Scientist: How does a small protein grip a site where acidic side chains lie among aromatic rings and proline? It has to cover the nonpolar patches without leaving the neighbouring carboxylates stranded from water. The target is the C-terminal domain-containing protein of the extracellular endo-alpha-(1->5)-L-arabinanase type from Bacteroidota, and the binder is a 63-residue minibinder.

The target sequence is MLVLASFTTTSNSNAKKILGTWSYEVPDAPYDYQEGDLIFEKADGELNGYAKIGGYKTEVDNLVVDGKNVTFSMYVEETEVEFDLEFDKKSFKGTVSYVEGTLDISGSKK

The starting binder is SREFYERIKPIIIYLMRILFRLYIYYKKRGDEGNENILDIIQFLLRILRILYPQVKYRIEALD

The predicted pose of the binder on its target:
């Protein structure tokens, strides 16, 4: 409710904090998937994102920004993956969850 | 032939999906001796990641 009630203020303020390009690390992923970029941009008044991972571009789905917390999903090698991130200034940390297990992720603003 | 590459494409996708998920499974377990199987999985994934774009390109070029 608060997010909807302050849609223009809270959503815009929080969205501005994550806009841009972020480099990330997932040390426990397969070698070619351990590093990449996470990009958030505004298009047609909508906050959108994508990742450059494993040499491919992958669209961010179900993006939710709630304060410092950002959650979304995407498909990596046809497997749906859930991201649960906490952004703090020019860095973030969190988890990447698979059915088989959860990996740690961290990143920084480029 | 186009038919050949179209039959291979879904197999490559399936194998990549399985291998990726197996990697996470063994990595999360952390059992002694998993390093060898993790290395094998990563090697196979790298091969498939090289093959898939080539198969896709061949299908498009034969249209």
């Amino acid at each position: 409710m608060l997010v909807l009630a302050s849609f223009t203020t809270t959503s815009n303020s929080n969205a501005k904090k994550i806009l841009g390009t972020w480099s990330y690390e997932v040390p426990d992923a397969p070698y070619d998937y351990q590093e990449g970029d996470l990009i958030f941009e505004k298009a047609d008044g909508e906050l959108n994102g994508y990742a450059k991972i494993g040499g491919y571009k992958t669209e961010v789905d179900n993006l939710v920004v709630d304060g410092k917390n950002v959650t979304f999903s995407m498909y990596v090698e046809e497997t749906e993956v859930e991201f649960d991130l906490e952004f703090d200034k020019k860095s973030f940390k969190g988890t990447v969850s698979y059915v088989e297990g959860t990996l740690d992720i961290s990143g920084s603003k480029k | 032939s186009r038919e050949f590459y179209e039959r291979i494409k879904p197999i490559i996708i399936y194998l990549m999906r399985i291998l990726f998920r197996l990697y996470i499974y063994y990595k999360k377990r952390g059992d002694e001796g998993n390093e060898n199987i993790l290395d094998i999985i990563q090697f196979l994934l790298r091969i498939l990641r090289i093959l898939y774009p080539q198969v896709k390109y061949r299908i498009e070029a034969l249209d």

Colleague: All the structures here are computed, so every effect on binding is a prediction rather than a measurement. Initially, the binder's first helix sets Phe20 against the target's Pro30, Tyr33 and Tyr98, while its second brings Arg46 and Arg49 to the target's Asp32. We compare each mutant with the reference, meaning the best design so far.

Scientist: Take the binder's first helix. What happens with glutamine in place of Phe20 and methionine in place of Arg21?

Colleague: Predicted binding is weaker. The mutant has no reliable pose, so only the old contacts can guide us. Losing Phe20's aromatic packing or Arg21's salt bridge to the target's Glu100 could each be costly.

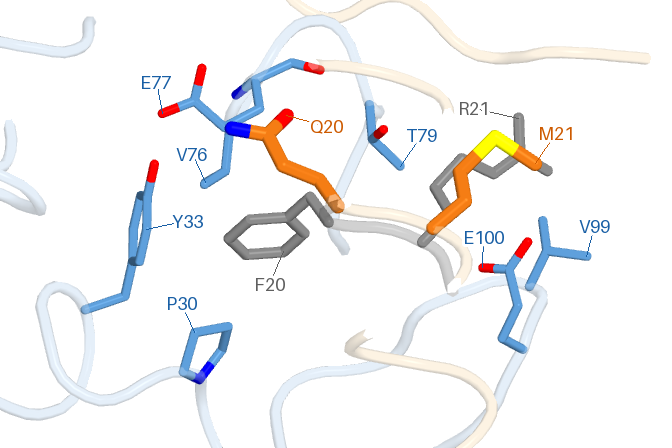
Glutamine in place of Phe20 and methionine in place of Arg21, overlaid on the earlier pose, with old side chains gray, new ones orange, and target residues including Pro30, Tyr33 and Glu100 blue. These views use one predicted model apiece and draw its polar contacts as dashes; the text counts only contacts that most of the models share.

Scientist: And asparagine in place of Ile24, with leucine in place of Tyr52?

Colleague: That is predicted to weaken binding greatly, again without a dependable pose. Ile24 lies against the target's Tyr98, Glu100 and Gly101, whereas Tyr52 only grazes target Tyr56. Putting an amide into a packed spot is a plausible cause, but the edits aren't separated.

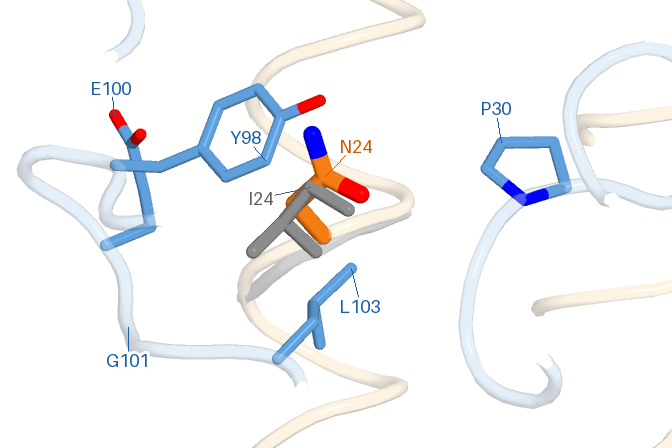
Asparagine in place of Ile24, overlaid on the earlier pose near target Tyr98, Glu100 and Gly101.

Scientist: What about lysine in place of Met16 and tyrosine in place of Pro53?

Colleague: Predicted binding is much stronger, and this becomes the reference. Both old residues scarcely reach the target. Lys16 now forms a salt bridge with target Glu77 and a hydrogen bond with target Tyr33, while Tyr53 rests on target Tyr56 and hydrogen-bonds to Glu77. Supplying partners for that carboxylate probably helps, though either edit could be responsible. The binder's Lys9 also pairs with target Glu78, and its Arg49 trades Asp32 for Glu77.

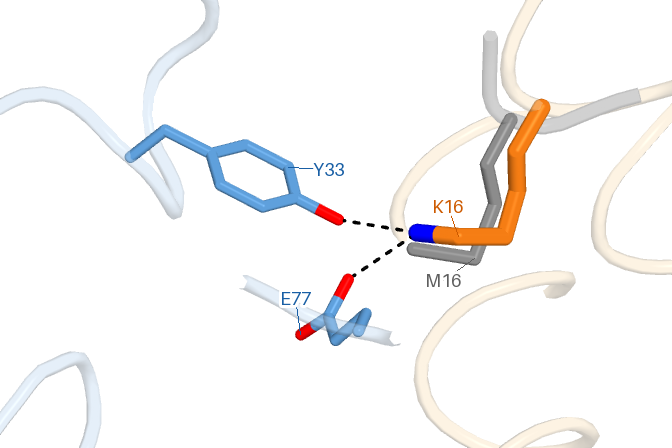
Lysine in place of Met16 beside target Tyr33 and Glu77, with the old binder overlaid on the new pose.

Scientist: From there, suppose we put phenylalanine in place of Arg17, lysine in place of Arg49 and phenylalanine in place of Tyr52.

Colleague: Together they are predicted to weaken binding. Lys49 keeps the salt bridge to target Glu77 but loses arginine's hydrogen bond to the backbone of target Ile53. Phe52 lacks the hydroxyl that bonds to target Glu78, and Phe17 exchanges hydrogen bonds for packing on target Thr79 and Val99. The lost polar contacts may add up.

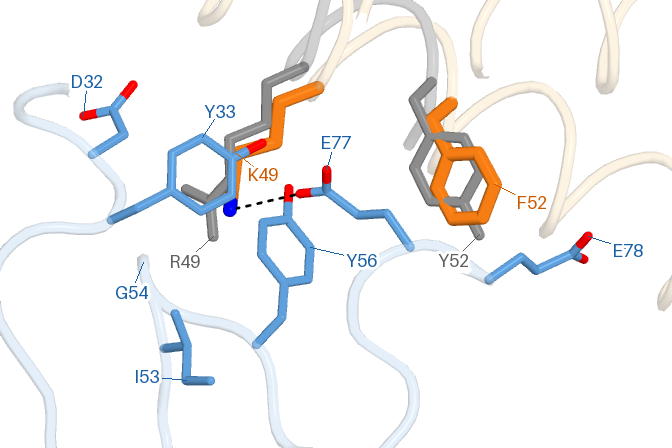
Lysine in place of Arg49 and phenylalanine in place of Tyr52, near target Ile53, Glu77 and Glu78.

Scientist: How does valine in place of Arg49 fare alone?

Colleague: Predicted binding is weaker. Valine still touches target Glu77, but offers no salt bridge and no longer reaches target Tyr33, Ile53 or Tyr56. Arginine's length and charge both seem useful here.

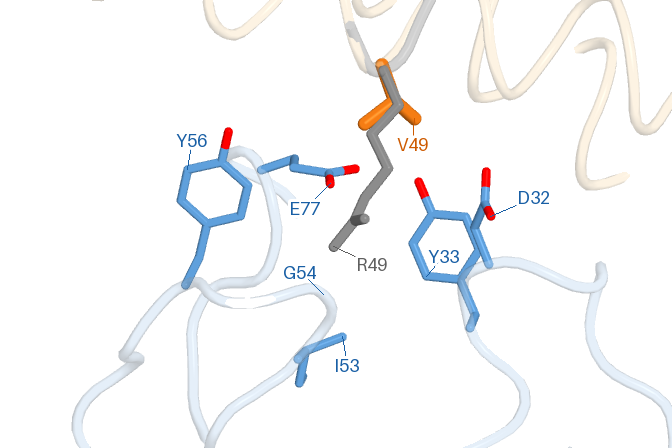
Valine in place of Arg49, with target Tyr33, Ile53, Tyr56 and Glu77.

Scientist: Consider arginine in place of Lys9, leucine in place of Arg17 and phenylalanine in place of Tyr57.

Colleague: Predicted binding is essentially unchanged, so the reference stays. Arg9 preserves the salt bridge to target Glu78. Leu17 packs against target Thr79 and Val99 instead of hydrogen-bonding, and Phe57 loses steady contact with target Tyr56. Apparently Arg17's hydrogen bonds can be spared.

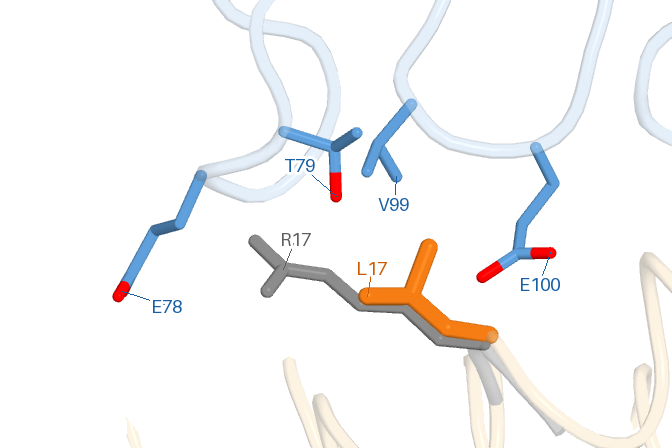
Leucine in place of Arg17, near target Glu78, Thr79 and Val99.

Scientist: What follows from tyrosine in place of Lys9, glutamine in place of Lys27 and tryptophan in place of Arg49?

Colleague: Much weaker predicted binding. Trp49 lies against target Asp32 and Gly54, abandoning Glu77, and the binder's Tyr53 loses its hydrogen bond to that glutamate too. Tyr9 has only a neutral hydrogen bond to target Glu78, while Gln27 stays beside target Asp28. Removing these positive charges from an acidic interface probably hurts, and the valine result makes position 49 a suspect.

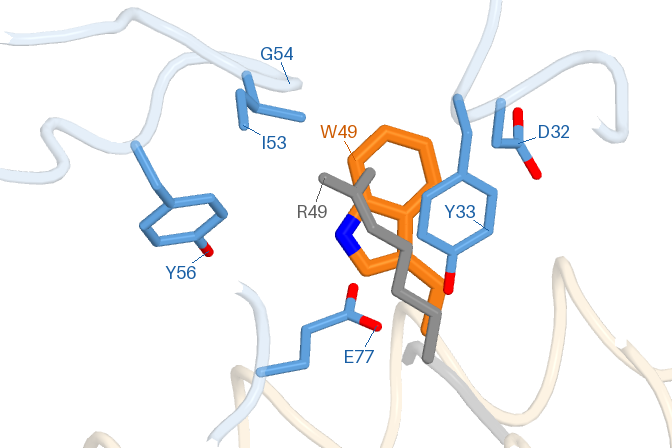
Tryptophan in place of Arg49, among target Asp32, Gly54 and Glu77.

Scientist: Does leucine in place of Tyr57 matter?

Colleague: It leaves predicted binding about the same. The tyrosine's contact with target Tyr56 disappears, as it does with phenylalanine, so that contact seems to contribute little.

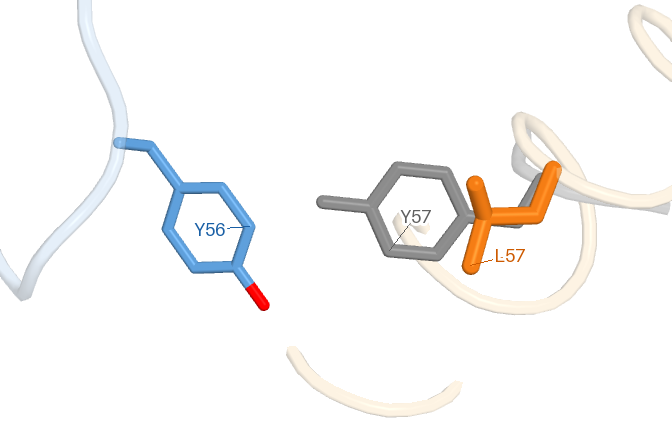
Leucine in place of Tyr57, shown with target Tyr56.

Scientist: How about histidine in place of Arg17 and phenylalanine in place of Arg21?

Colleague: There is no appreciable change in predicted binding. His17 retains a hydrogen bond to target Thr79, and Phe21 touches target Glu100 without the salt bridge. That bridge looks dispensable, which shifts suspicion for the earlier glutamine and methionine mutant toward the loss of Phe20.

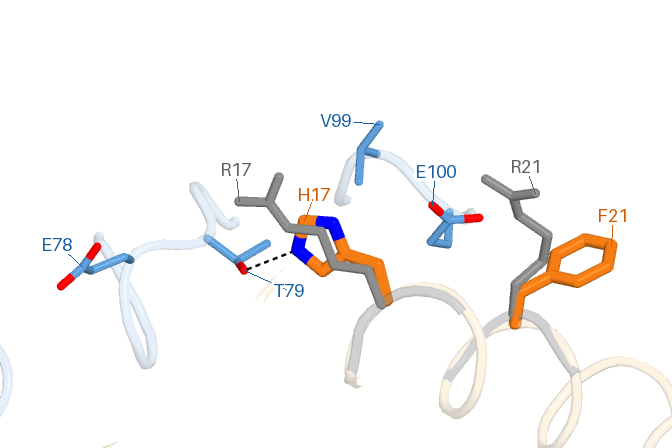
Histidine in place of Arg17 and phenylalanine in place of Arg21, beside target Thr79 and Glu100.

Scientist: On the second helix, what does asparagine in place of Gln42 do?

Colleague: It is predicted to strengthen binding, and it joins the reference. Both amides hydrogen-bond to the backbone of target Tyr31, and asparagine actually gives up packing on target Pro30. The contacts don't explain the gain, although a shorter side chain may sacrifice less freedom in making the same bond.

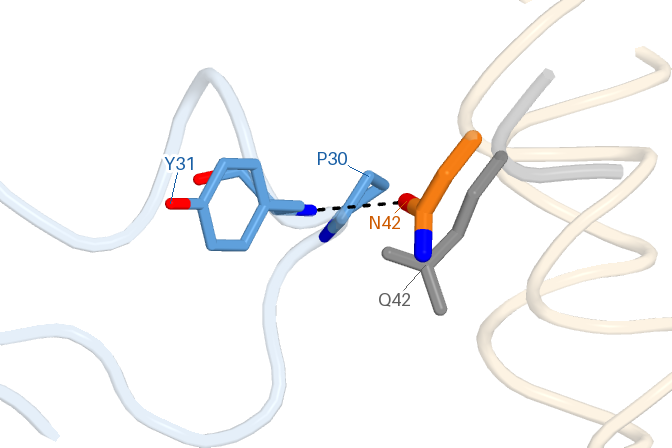
Asparagine in place of Gln42, next to target Pro30 and Tyr31.

Scientist: Now take leucine in place of Phe20, histidine in place of Asn42 and phenylalanine in place of Tyr52.

Colleague: Predicted binding is far weaker. Leu20 still meets target Pro30 and Tyr98 but misses Tyr33, and Phe52 cannot hydrogen-bond to target Glu78. His42 keeps the backbone bond to target Tyr31, though with more bulk. Any of these could contribute.

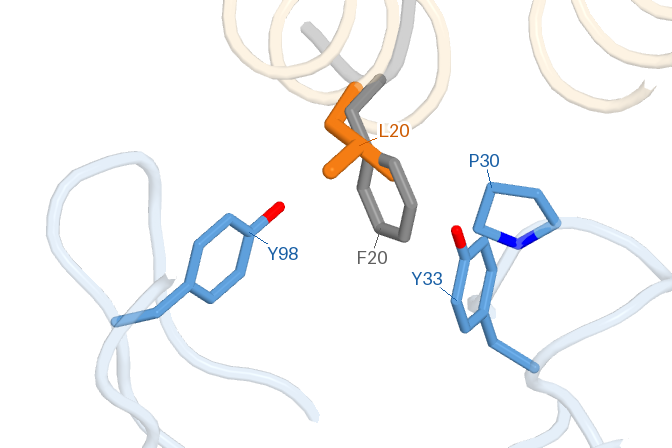
Leucine in place of Phe20, with target Pro30, Tyr33 and Tyr98.

Scientist: And tyrosine in place of Arg21, with phenylalanine in place of Tyr53?

Colleague: Predicted binding holds level, and neither edit is kept. Tyr21 packs on target Glu100 instead of pairing with its charge. Phe53 loses the hydrogen bond to target Glu77 but remains against that residue and Tyr56, suggesting that the ring matters more than the hydroxyl.

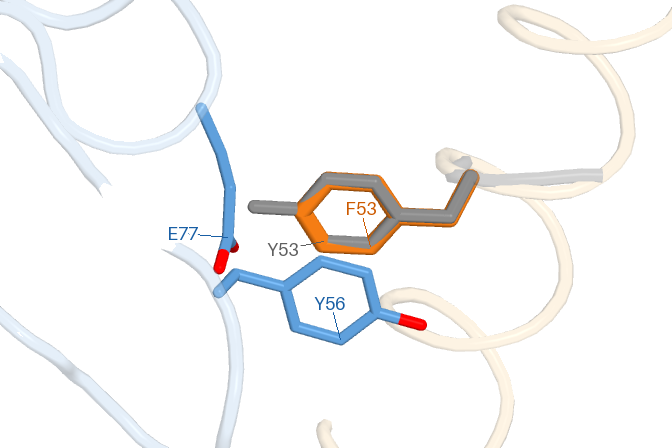
Phenylalanine in place of Tyr53, beside target Tyr56 and Glu77.

Scientist: What if the only edit is leucine in place of Asn42?

Colleague: That is predicted to weaken binding sharply. Leucine is similar in size and touches target Pro30, but its side chain cannot hydrogen-bond to the backbone of target Tyr31. Nonpolar contact seems a poor substitute for that bond.

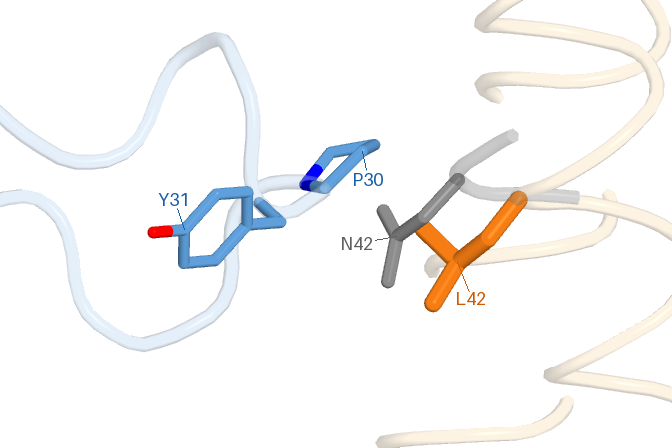
Leucine in place of Asn42, near target Pro30 and Tyr31.

Scientist: What comes of isoleucine in place of Phe20, glutamine in place of Arg46 and phenylalanine in place of Tyr52?

Colleague: Predicted binding is weaker. Like leucine, Ile20 falls short of target Tyr33. Gln46 only brushes target Asp32, with no salt bridge, and Phe52 again lacks the bond to target Glu78. Phe52 recurs in mutants with weaker predicted binding, but always in company, so its own cost is uncertain.

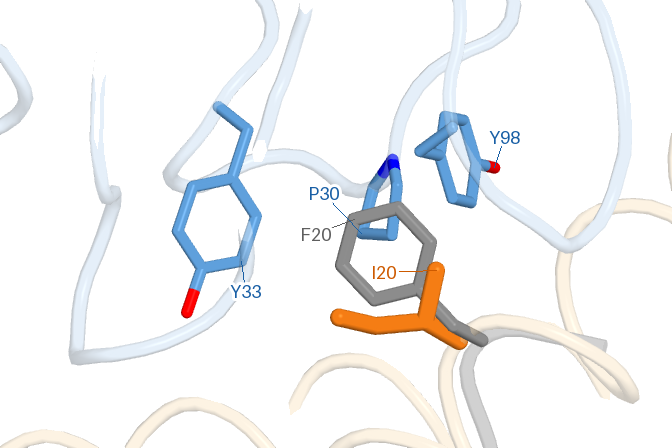
Isoleucine in place of Phe20, among target Pro30, Tyr33 and Tyr98.

Scientist: Suppose we put glutamate in place of Arg49.

Colleague: Predicted binding becomes much weaker. The salt bridge and backbone hydrogen bond vanish, and a negative charge now sits close to target Asp32 and Glu77. Repulsion probably explains why this costs more than valine did against the earlier reference.

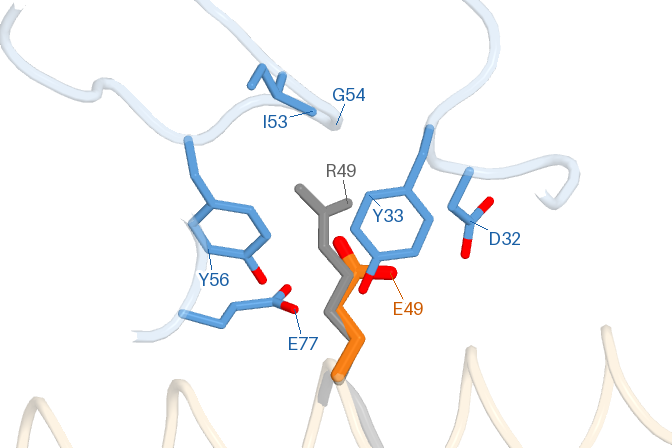
Glutamate in place of Arg49, near target Asp32 and Glu77.

Scientist: What about isoleucine in place of Lys16, asparagine in place of Arg17 and lysine in place of Arg46?

Colleague: Predicted binding barely moves. Lys46 maintains the salt bridge to target Asp32, and Asn17 hydrogen-bonds to target Thr79. Ile16 touches target Glu77 but loses lysine's polar contacts, while the binder's Arg49 takes over the hydrogen bond to target Tyr33. So Lys16 appears replaceable, at least in this combination.

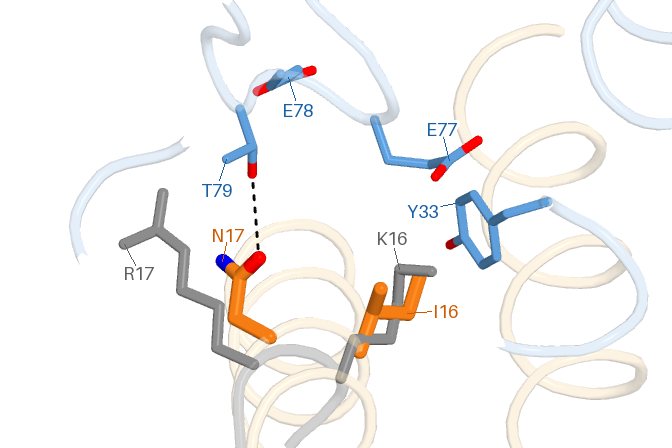
Isoleucine in place of Lys16 and asparagine in place of Arg17, with target Tyr33, Glu77 and Thr79.

Scientist: And glutamine in place of Arg17, lysine in place of Tyr23 and leucine in place of Asn42?

Colleague: These are predicted to weaken binding severely, and no trustworthy pose emerges. Leu42 is already very costly alone, so it may suffice. Removing Tyr23's ring from target Ala29 and Pro30 could add to that, whereas Arg17 hardly contacts the target in this reference.

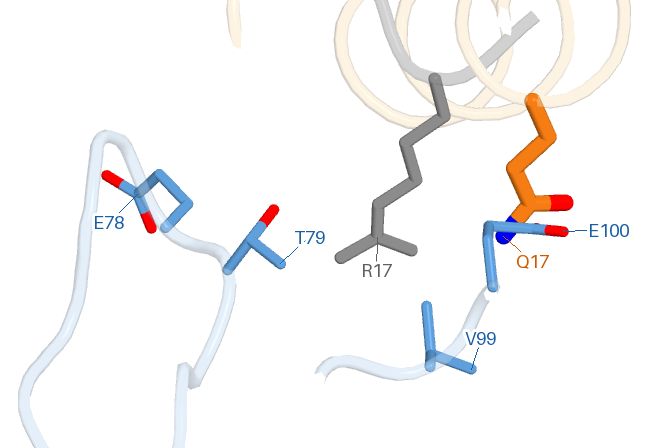
Glutamine in place of Arg17, overlaid on the earlier pose near target Glu78 and Thr79.

Scientist: What happens with methionine in place of Leu38, histidine in place of Arg46 and phenylalanine in place of Tyr53?

Colleague: Predicted binding is stronger, and all three edits enter the reference. His46 hydrogen-bonds to target Asp32 and packs against it, replacing the salt bridge, and the binder's Arg49 now touches Asp32 as well. Phe53 stays on target Tyr56 and Glu77 without its hydroxyl, while position 38 makes no lasting target contact before or after. A snugger fit around Asp32 is plausible, but no edit is tested alone.

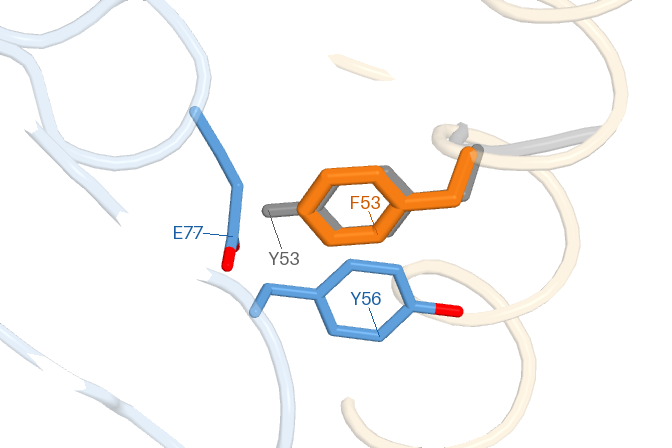
Phenylalanine in place of Tyr53, against target Tyr56 and Glu77.

Scientist: Which design is best overall, then?

Colleague: That last mutant, whose predicted binding is much stronger than the starting binder's. It carries Lys16, Met38, Asn42, His46 and Phe53.

Its sequence is SREFYERIKPIIIYLKRILFRLYIYYKKRGDEGNENIMDIINFLLHILRILYFQVKYRIEALD

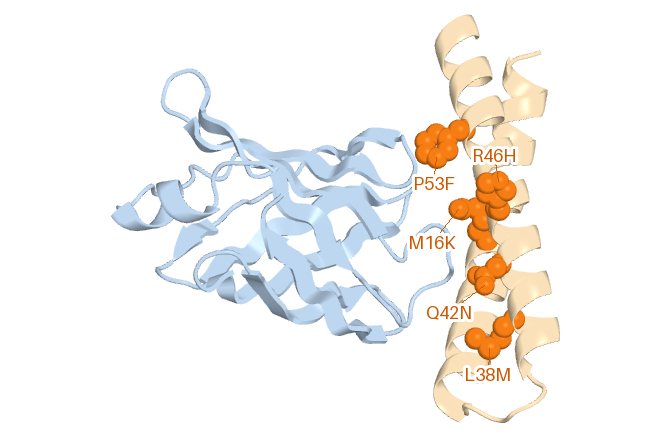
The final complex, with the target pale blue, the binder pale orange and side chains that differ from the start as orange spheres.

Scientist: So what does this target want from a binder?

Colleague: The predictions favor a long, positive side chain at binder position 49, where arginine reaches target Glu77 and the Ile53 backbone, and a short amide at 42 for the backbone of target Tyr31. Those have the cleanest evidence.

Combined edits suggest keeping Phe20 against target Pro30, Tyr33 and Tyr98, a nonpolar residue at 24, and Tyr52's hydroxyl for target Glu78. They also favor an aromatic ring at 53 beside target Tyr56 and a hydrogen-bond donor at 46 that reaches target Asp32. Lys9 and Lys16 complement the target's glutamates, though Lys16 seems optional, and binder positions 17, 21 and 57 tolerate variety.

The predictions argue against a negative or short nonpolar side chain at 49, leucine at 42 and, less certainly, giving up the ring at 20.